The starting design is a nanobody against a protein of the polyketide cyclase / dehydrase and lipid transport family. All structures and effects described here come from computation, not from experiment.

Target sequence: MKKISISFELPTVSMPHKIWPYFTDFSLRKLWETDLEEFTITGEMKSGVNGLFKLENMPAMKVVLSTVLINRELTERFDIPDIGALFFSHQIIEYSDNKYAIKAVIELEPTVELSNKVCYDFLKNISNDIIDKAFLLKELVEK

Starting nanobody: EVQLVESGGGLVQAGGSLRLSCVASGITINDGWMAWYRQPPGNERDWVATIFGKGTLYADSVKGRFTVSRDNAKNTLYLQMNSLEPEDTATYYCWDYAEDIWGQGTLVTVSS

The predicted pose of the binder on its target:
Amino acid sequence: MKKISISFELPTVSMPHKIWPYFTDFSLRKLWETDLEEFTITGEMKSGVNGLFKLENMPAMKVVLSTVLINRELTERFDIPDIGALFFSHQIIEYSDNKYAIKAVIELEPTVELSNKVCYDFLKNISNDIIDKAFLLKELVEK
Amino acid sequence: EVQLVESGGGLVQAGGSLRLSCVASGITINDGWMAWYRQPPGNERDWVATIFGKGTLYADSVKGRFTVSRDNAKNTLYLQMNSLEPEDTATYYCWDYAEDIWGQGTLVTVSS
Repeated sequence: MKKISISFELPTVSMPHKIWPYFTDFSLRKLWETDLEEFTITGEMKSGVNGLFKLENMPAMKVVLSTVLINRELTERFDIPDIGALFFSHQIIEYSDNKYAIKAVIELEPTVELSNKVCYDFLKNISNDIIDKAFLLKELVEK
Repeated sequence: EVQLVESGGGLVQAGGSLRLSCVASGITINDGWMAWYRQPPGNERDWVATIFGKGTLYADSVKGRFTVSRDNAKNTLYLQMNSLEPEDTATYYCWDYAEDIWGQGTLVTVSS
């Protein structure tokens, strides 16, 4: 079973503890993910918690927070029936002392045979706003 | 009150083309997850194509011949089927992920 992903990184001078609430707190997340209408979870913010995620012009979608690593990674899993799983990962990367980056990863893990090109074309077509959102987040956390 | 209604099926000769429509009522399909499936006579239902946002995925058996698309203003999902083969003979179903609902299907028969 293969995993196919695309990612984008932006360097930042902001500290992880300042960035992290912008992934997990709806009111802060909506400031950079401006099409977000709902992001609710059914318990504590920890790996495996279920939730509901809704963007403008889309139905509400069931989500599992497959990875919650405080100040490091929030990964959202969406199951696509008969196709596999789609992951949206928001990460804070530390390269060296006081050098950080905000990283977004979109990953498809198919359960059917799909060529690499088909998978990359799909990811490309659903990720057109990833860069714009990353720049908004950078501006917010560096203020 | 929530319905998906497929149309556009019929009898076509091999090598021909058909365009299927799936009109939704009672819901707005927007950029949500939707798919086409097909059930050949006497067989299980098979996945054909999926659309999610602007992304599309196709089963290997139809890649390059079929195109899924939608028109949000008409609340309609489409399947353009070209270069039809007898093996494409099936009842074609539209499916919406968010509501987990199916249409009643439209029959496509491809003659040799």

Numbering is sequential along each chain, and residues belong to the binder unless marked as the target's. In CDR2, F52 and L57 rest on a hydrophobic patch around target F122. In CDR1, N30 and D31 meet target N57, and W33 lies against target I80. CDR3 covers target P59 and P81, while framework Y37 and W47 reach target D82 and I83. This design is the first baseline, the best so far against which a variant is judged.

## F52Y/G55A/T56S

In CDR2, F52 contacts target M58, M61, L86, F122 and I126, while G55 and T56 skim the target's F122 helix. If F52Y/G55A/T56S were made, would binding suffer?

Yes, predicted binding suffers badly, and no reliable pose emerges. Burying tyrosine's hydroxyl among hydrophobic residues may be costly, but the changes cannot be separated.

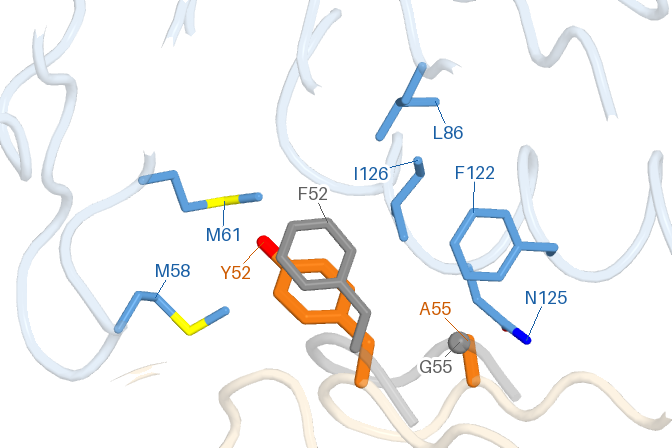
F52Y and G55A, with old side chains gray and new ones orange, near target M58, M61, L86 and F122 in blue. Only one of the repeated predictions is pictured each time, with dashes for its possible hydrogen bonds; some don't hold up in repeat predictions, and the text doesn't count them.

## K54H/L57M/W95F

K54 grazes target N125 and N128, L57 rests on target F122, and CDR3's W95 on target P81. Should K54H/L57M/W95F be avoided?

Yes, computed binding drops sharply. With no dependable model of the complex, contacts cannot show which change is responsible.

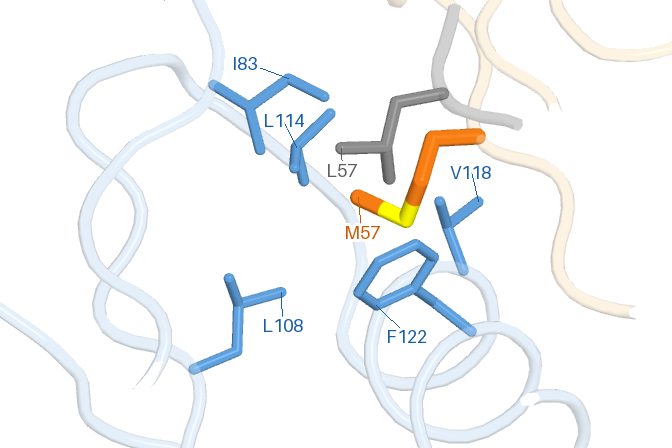
L57M beside target I83, L108, L114, V118 and F122.

## N30D/W33L/Y97S

N30, W33 and Y97 lie against target N57, I80 and P81, respectively. Does N30D/W33L/Y97S leave binding intact?

No, it is predicted to impair binding. D30 and L33 keep their partners, but S97 loses target P81. Shrinking two aromatic side chains plausibly thins the packing, though the added charge could also matter.

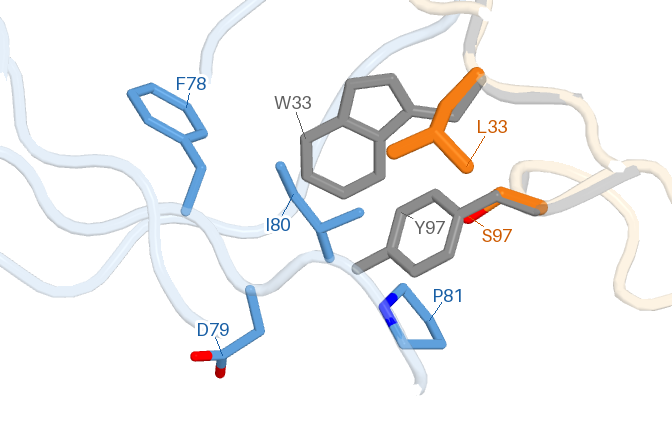
W33L and Y97S with target F78, D79, I80 and P81.

## G55A

G55 lightly touches target F122, N125 and I126. If the binder carried G55A alone, would binding get stronger?

No, it is expected to weaken instead. The new methyl group settles against target F122 and I126, so the contacts do not explain the loss. The loop may accommodate it poorly in this setting.

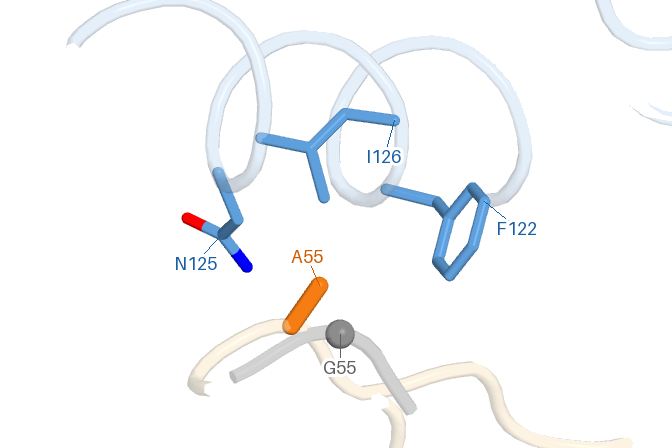
G55A facing target F122, N125 and I126.

## F52Y/G55V/L57A

F52 and L57 sit on the hydrophobic patch, with G55 at its edge. Would binding suffer under F52Y/G55V/L57A?

Yes, modelled binding falls steeply, leaving no convincing pose. A buried hydroxyl, a branched side chain near the helix and the loss of leucine's bulk could each contribute.

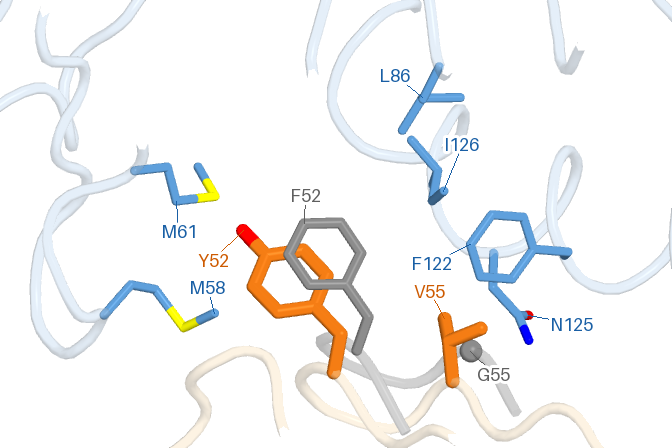
F52Y and G55V among target M58, M61, L86, F122 and I126.

## G53R

G53, in CDR2, makes no lasting contact with the target. Should G53R be avoided?

No, it boosts predicted binding and joins the baseline. R53 lies along target M58 and forms a salt bridge with target D129, while Y97 gains a hydrogen bond to the backbone of target D79. Arginine probably suits this spot because its long stem offers packing and its charged tip reaches an acid.

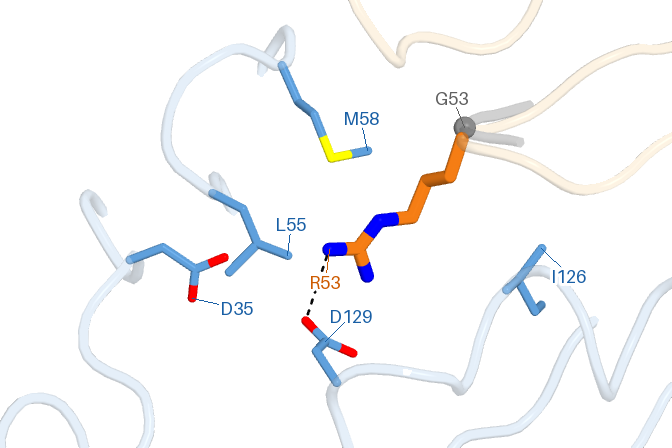
G53R with target D35, M58 and D129.

## R53K

R53 now touches target M58 and pairs with target D129. Does R53K leave binding intact?

Yes, computed binding is essentially untouched, and the baseline keeps arginine. Lysine still contacts target M58 but pairs with target D35, while F52 trades target M58 and M61 for target I80. Either long, positive side chain seems able to find an acidic partner.

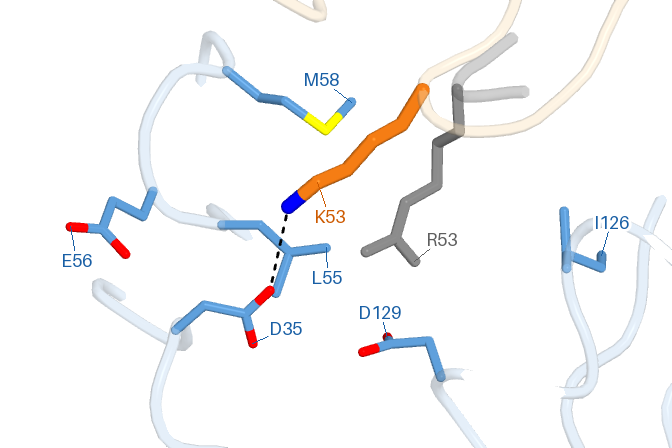
R53K with target D35, E56, M58 and D129.

## T56F

T56 only brushes target F122. If the binder carried T56F, would binding get stronger?

No, it is predicted to stay about the same, so the change is set aside. The ring also makes only glancing contact with target F122, and W33 loses target L86. The added bulk apparently finds little to grip.

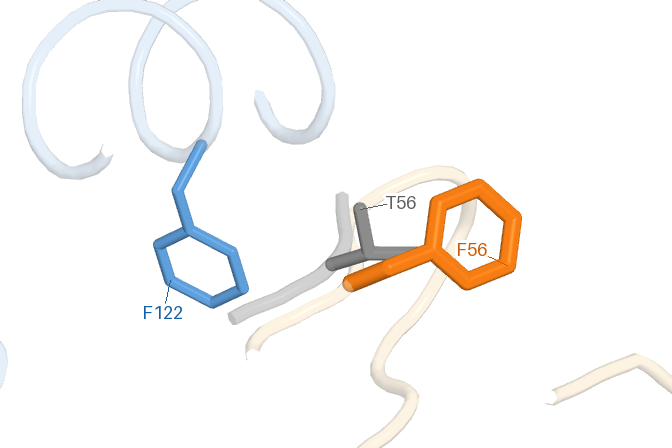
T56F near target F122.

## G55M

G55 skims target F122, N125 and I126. If G55M were made, would binding suffer?

Yes, predicted binding suffers greatly, and the binder cannot be placed reliably. Methionine is probably too large for the space beside the helix.

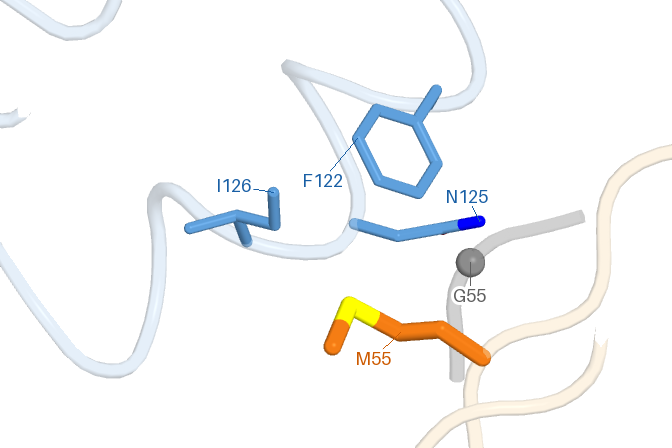
G55M beside target F122, N125 and I126.

## G55A alongside R53

G55 still grazes the same target helix, but the baseline now includes R53. Should G55A be avoided in this setting?

Yes, modelled binding drops heavily, this time without a trustworthy pose. The cost of even a methyl group here appears to depend on the rest of the binder.

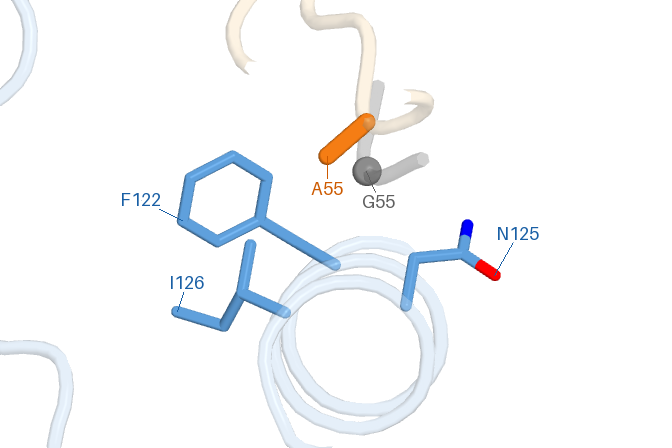
G55A beside target F122, N125 and I126.

## Y58L/Y97T

CDR2's Y58 brushes target L114, while CDR3's Y97 rests on target P81 and hydrogen-bonds to the backbone of target D79. Does Y58L/Y97T leave binding intact?

Yes, and predicted binding improves, so both changes enter the baseline. L58 grazes target L114 and V118, T97 keeps target P81 but loses the hydrogen bond, and D60 gains packing against target E113. The smaller side chains may let the binder settle better, though the contacts offer no clear explanation.

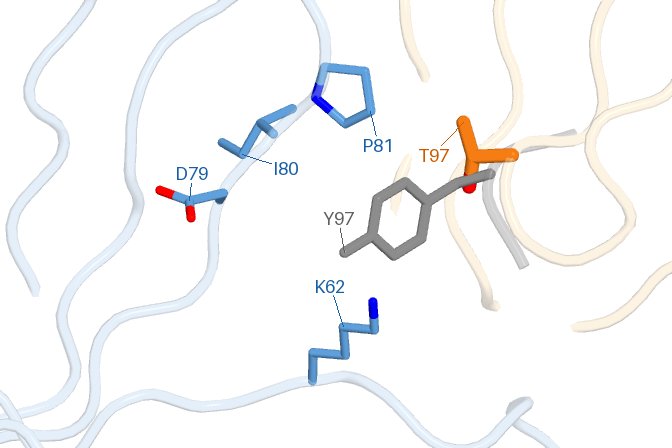
Y97T with target K62, D79, I80 and P81.

## G55A/T56A/A98G

G55 and T56 skim the target's F122 helix, and CDR3's A98 lies on target P59. If the binder carried G55A/T56A/A98G, would binding get stronger?

Yes, it is computed to strengthen, and all three changes carry forward. A55 nestles against target F122 and I126, which F52 gives up. A56 grazes target V118 and F122, and G98 scarcely reaches target P59. N30 gains target M58 and D60 hydrogen-bonds to the backbone of target S115, while R53 loses its bond to the backbone of target I126.

Since G55A alone is unfavorable, trimming position 56, 98 or both may allow a shift that makes room for the methyl group.

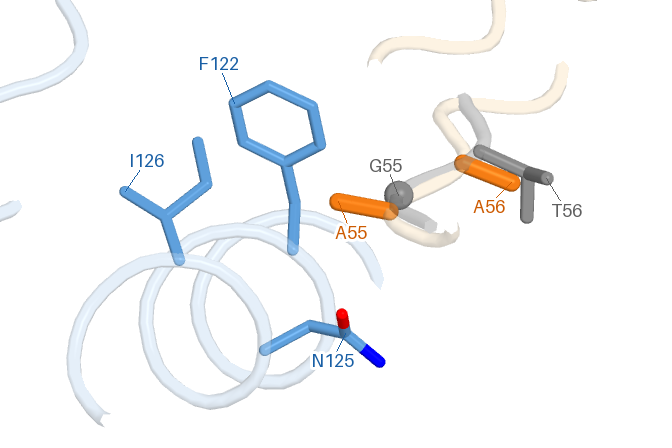
G55A and T56A near target F122, N125 and I126.

## A55L/G98R

A55 sits against target F122 and I126, and G98 is just within reach of target P59. If A55L/G98R were made, would binding suffer?

Yes, the predicted loss is large, with no reliable pose. Crowding at position 55 would fit the methionine result, although arginine may also interfere.

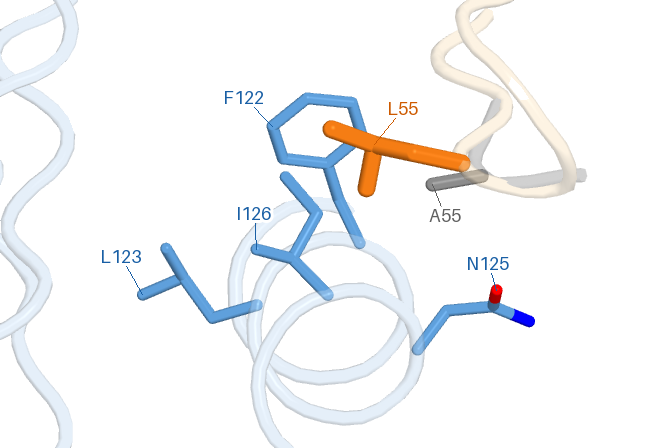
A55L laid onto the earlier design's pose, with target F122, L123, N125 and I126.

## L57Q

L57 nestles among target I83, L108 and F122. Should L57Q be avoided?

Yes, expected binding drops sharply, and the pose becomes uncertain. Glutamine is close to leucine in size, so the likely problem is a polar amide in hydrophobic surroundings.

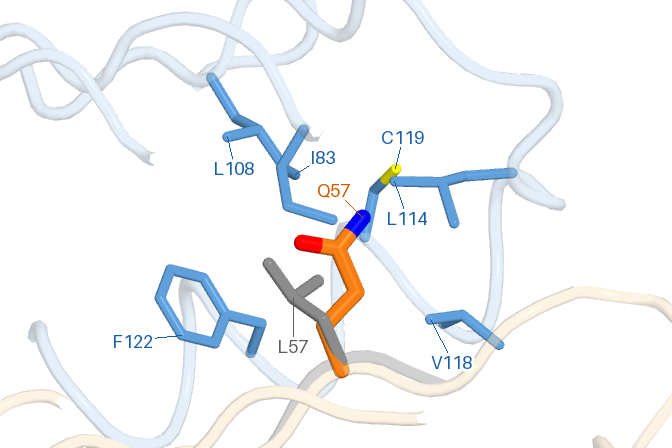
L57Q laid onto the earlier design's pose, with target I83, L108, V118 and F122.

## L58Y

L58 lightly touches target L114 and V118. Does the reversal L58Y leave binding intact?

Yes, predicted binding hardly moves, and L58 stays in the baseline. Tyrosine grazes the same residues. This suggests that the earlier paired gain owes more to Y97T, although that change is not tested alone.

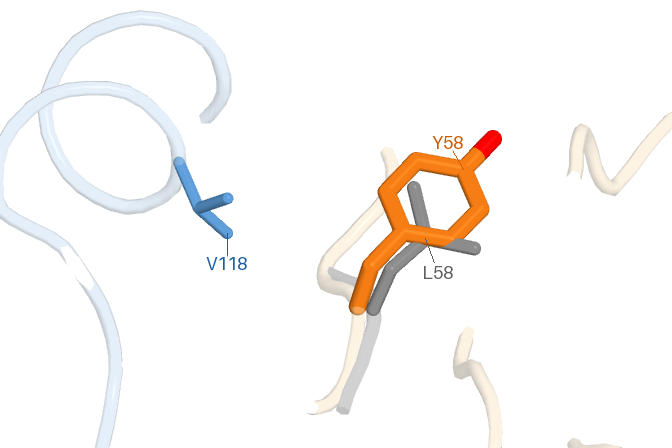
L58Y near target V118.

## G32A

G32, in CDR1, brushes target N57 and M58. If the binder carried G32A, would binding get stronger?

No, modelled binding weakens greatly. A32 grazes target M58 and P59. D31 gains target M58 but loses its backbone hydrogen bond with target N57, and R53 loses target M58. The methyl group probably disturbs the close approach of the two backbones.

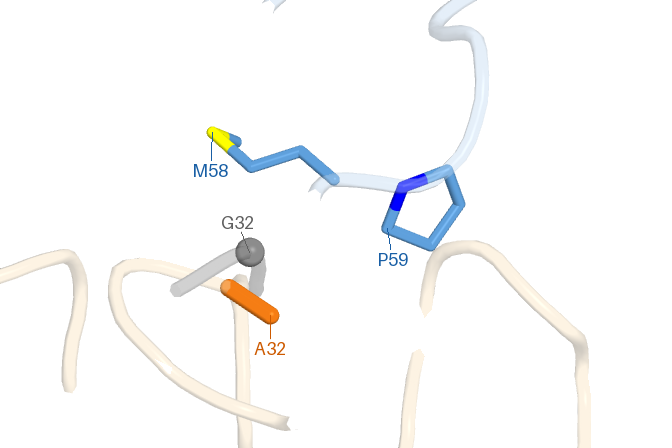
G32A beside target M58 and P59.

## R53G/A55N/A56T

R53 pairs with target D35 and D129 and lies along target M58, close to the like charge of target K133. A55 contacts target F122 and I126, and A56 skims the same helix. Would binding suffer under R53G/A55N/A56T?

Yes, computed binding falls steeply, and no dependable pose remains. Losing the salt bridges and placing a larger, polar residue against the helix are both plausible causes.

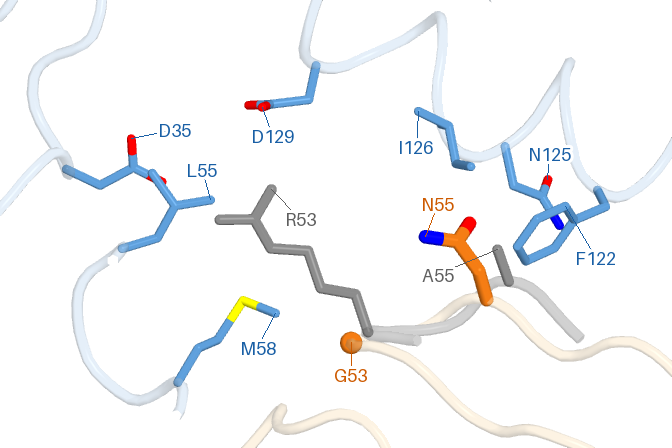
A55N and R53G with target D35, M58, F122, I126 and D129.

## What the target favors

The best design carries G53R/G55A/T56A/Y58L/Y97T/A98G. It is predicted to bind far better than the start, with a confidently modelled interface.

Final sequence: EVQLVESGGGLVQAGGSLRLSCVASGITINDGWMAWYRQPPGNERDWVATIFRKAALLADSVKGRFTVSRDNAKNTLYLQMNSLEPEDTATYYCWDTGEDIWGQGTLVTVSS

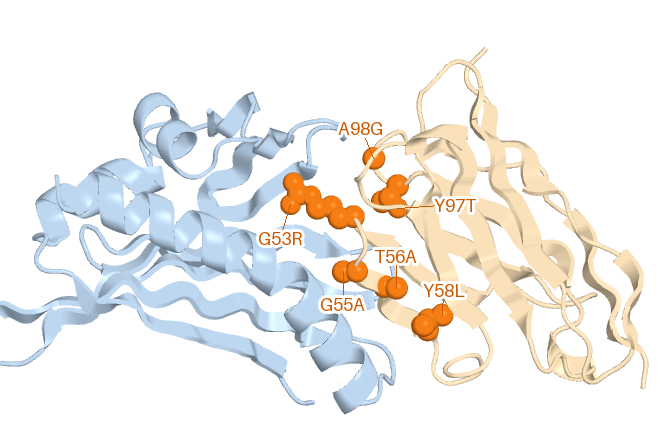
The final complex, with the target pale blue, the binder pale orange and side chains that differ from the start as orange spheres.

The predictions favor a hydrophobic center: W33, W47, F52 and L57 cover the surface around target M58, I80, I83, L108 and F122. Beside it, position 53 benefits from arginine or lysine reaching target D35 or D129. Hydrogen bonds link D31 to target N57, Y37 to target D82, and D60 and K63 to target S115, while W95 and T97 rest on target P81.

Where the chains approach closely, the predictions favor small residues: glycine at 32, and glycine or alanine at 55, with alanine succeeding only in the company of T56A/A98G. Positions 56 and 58 are more forgiving. The changes to avoid are a side chain at 32, anything larger than alanine at 55 and a polar residue at 57. F52Y, W33L and W95F are also suspect, though each appears only in combination with other changes.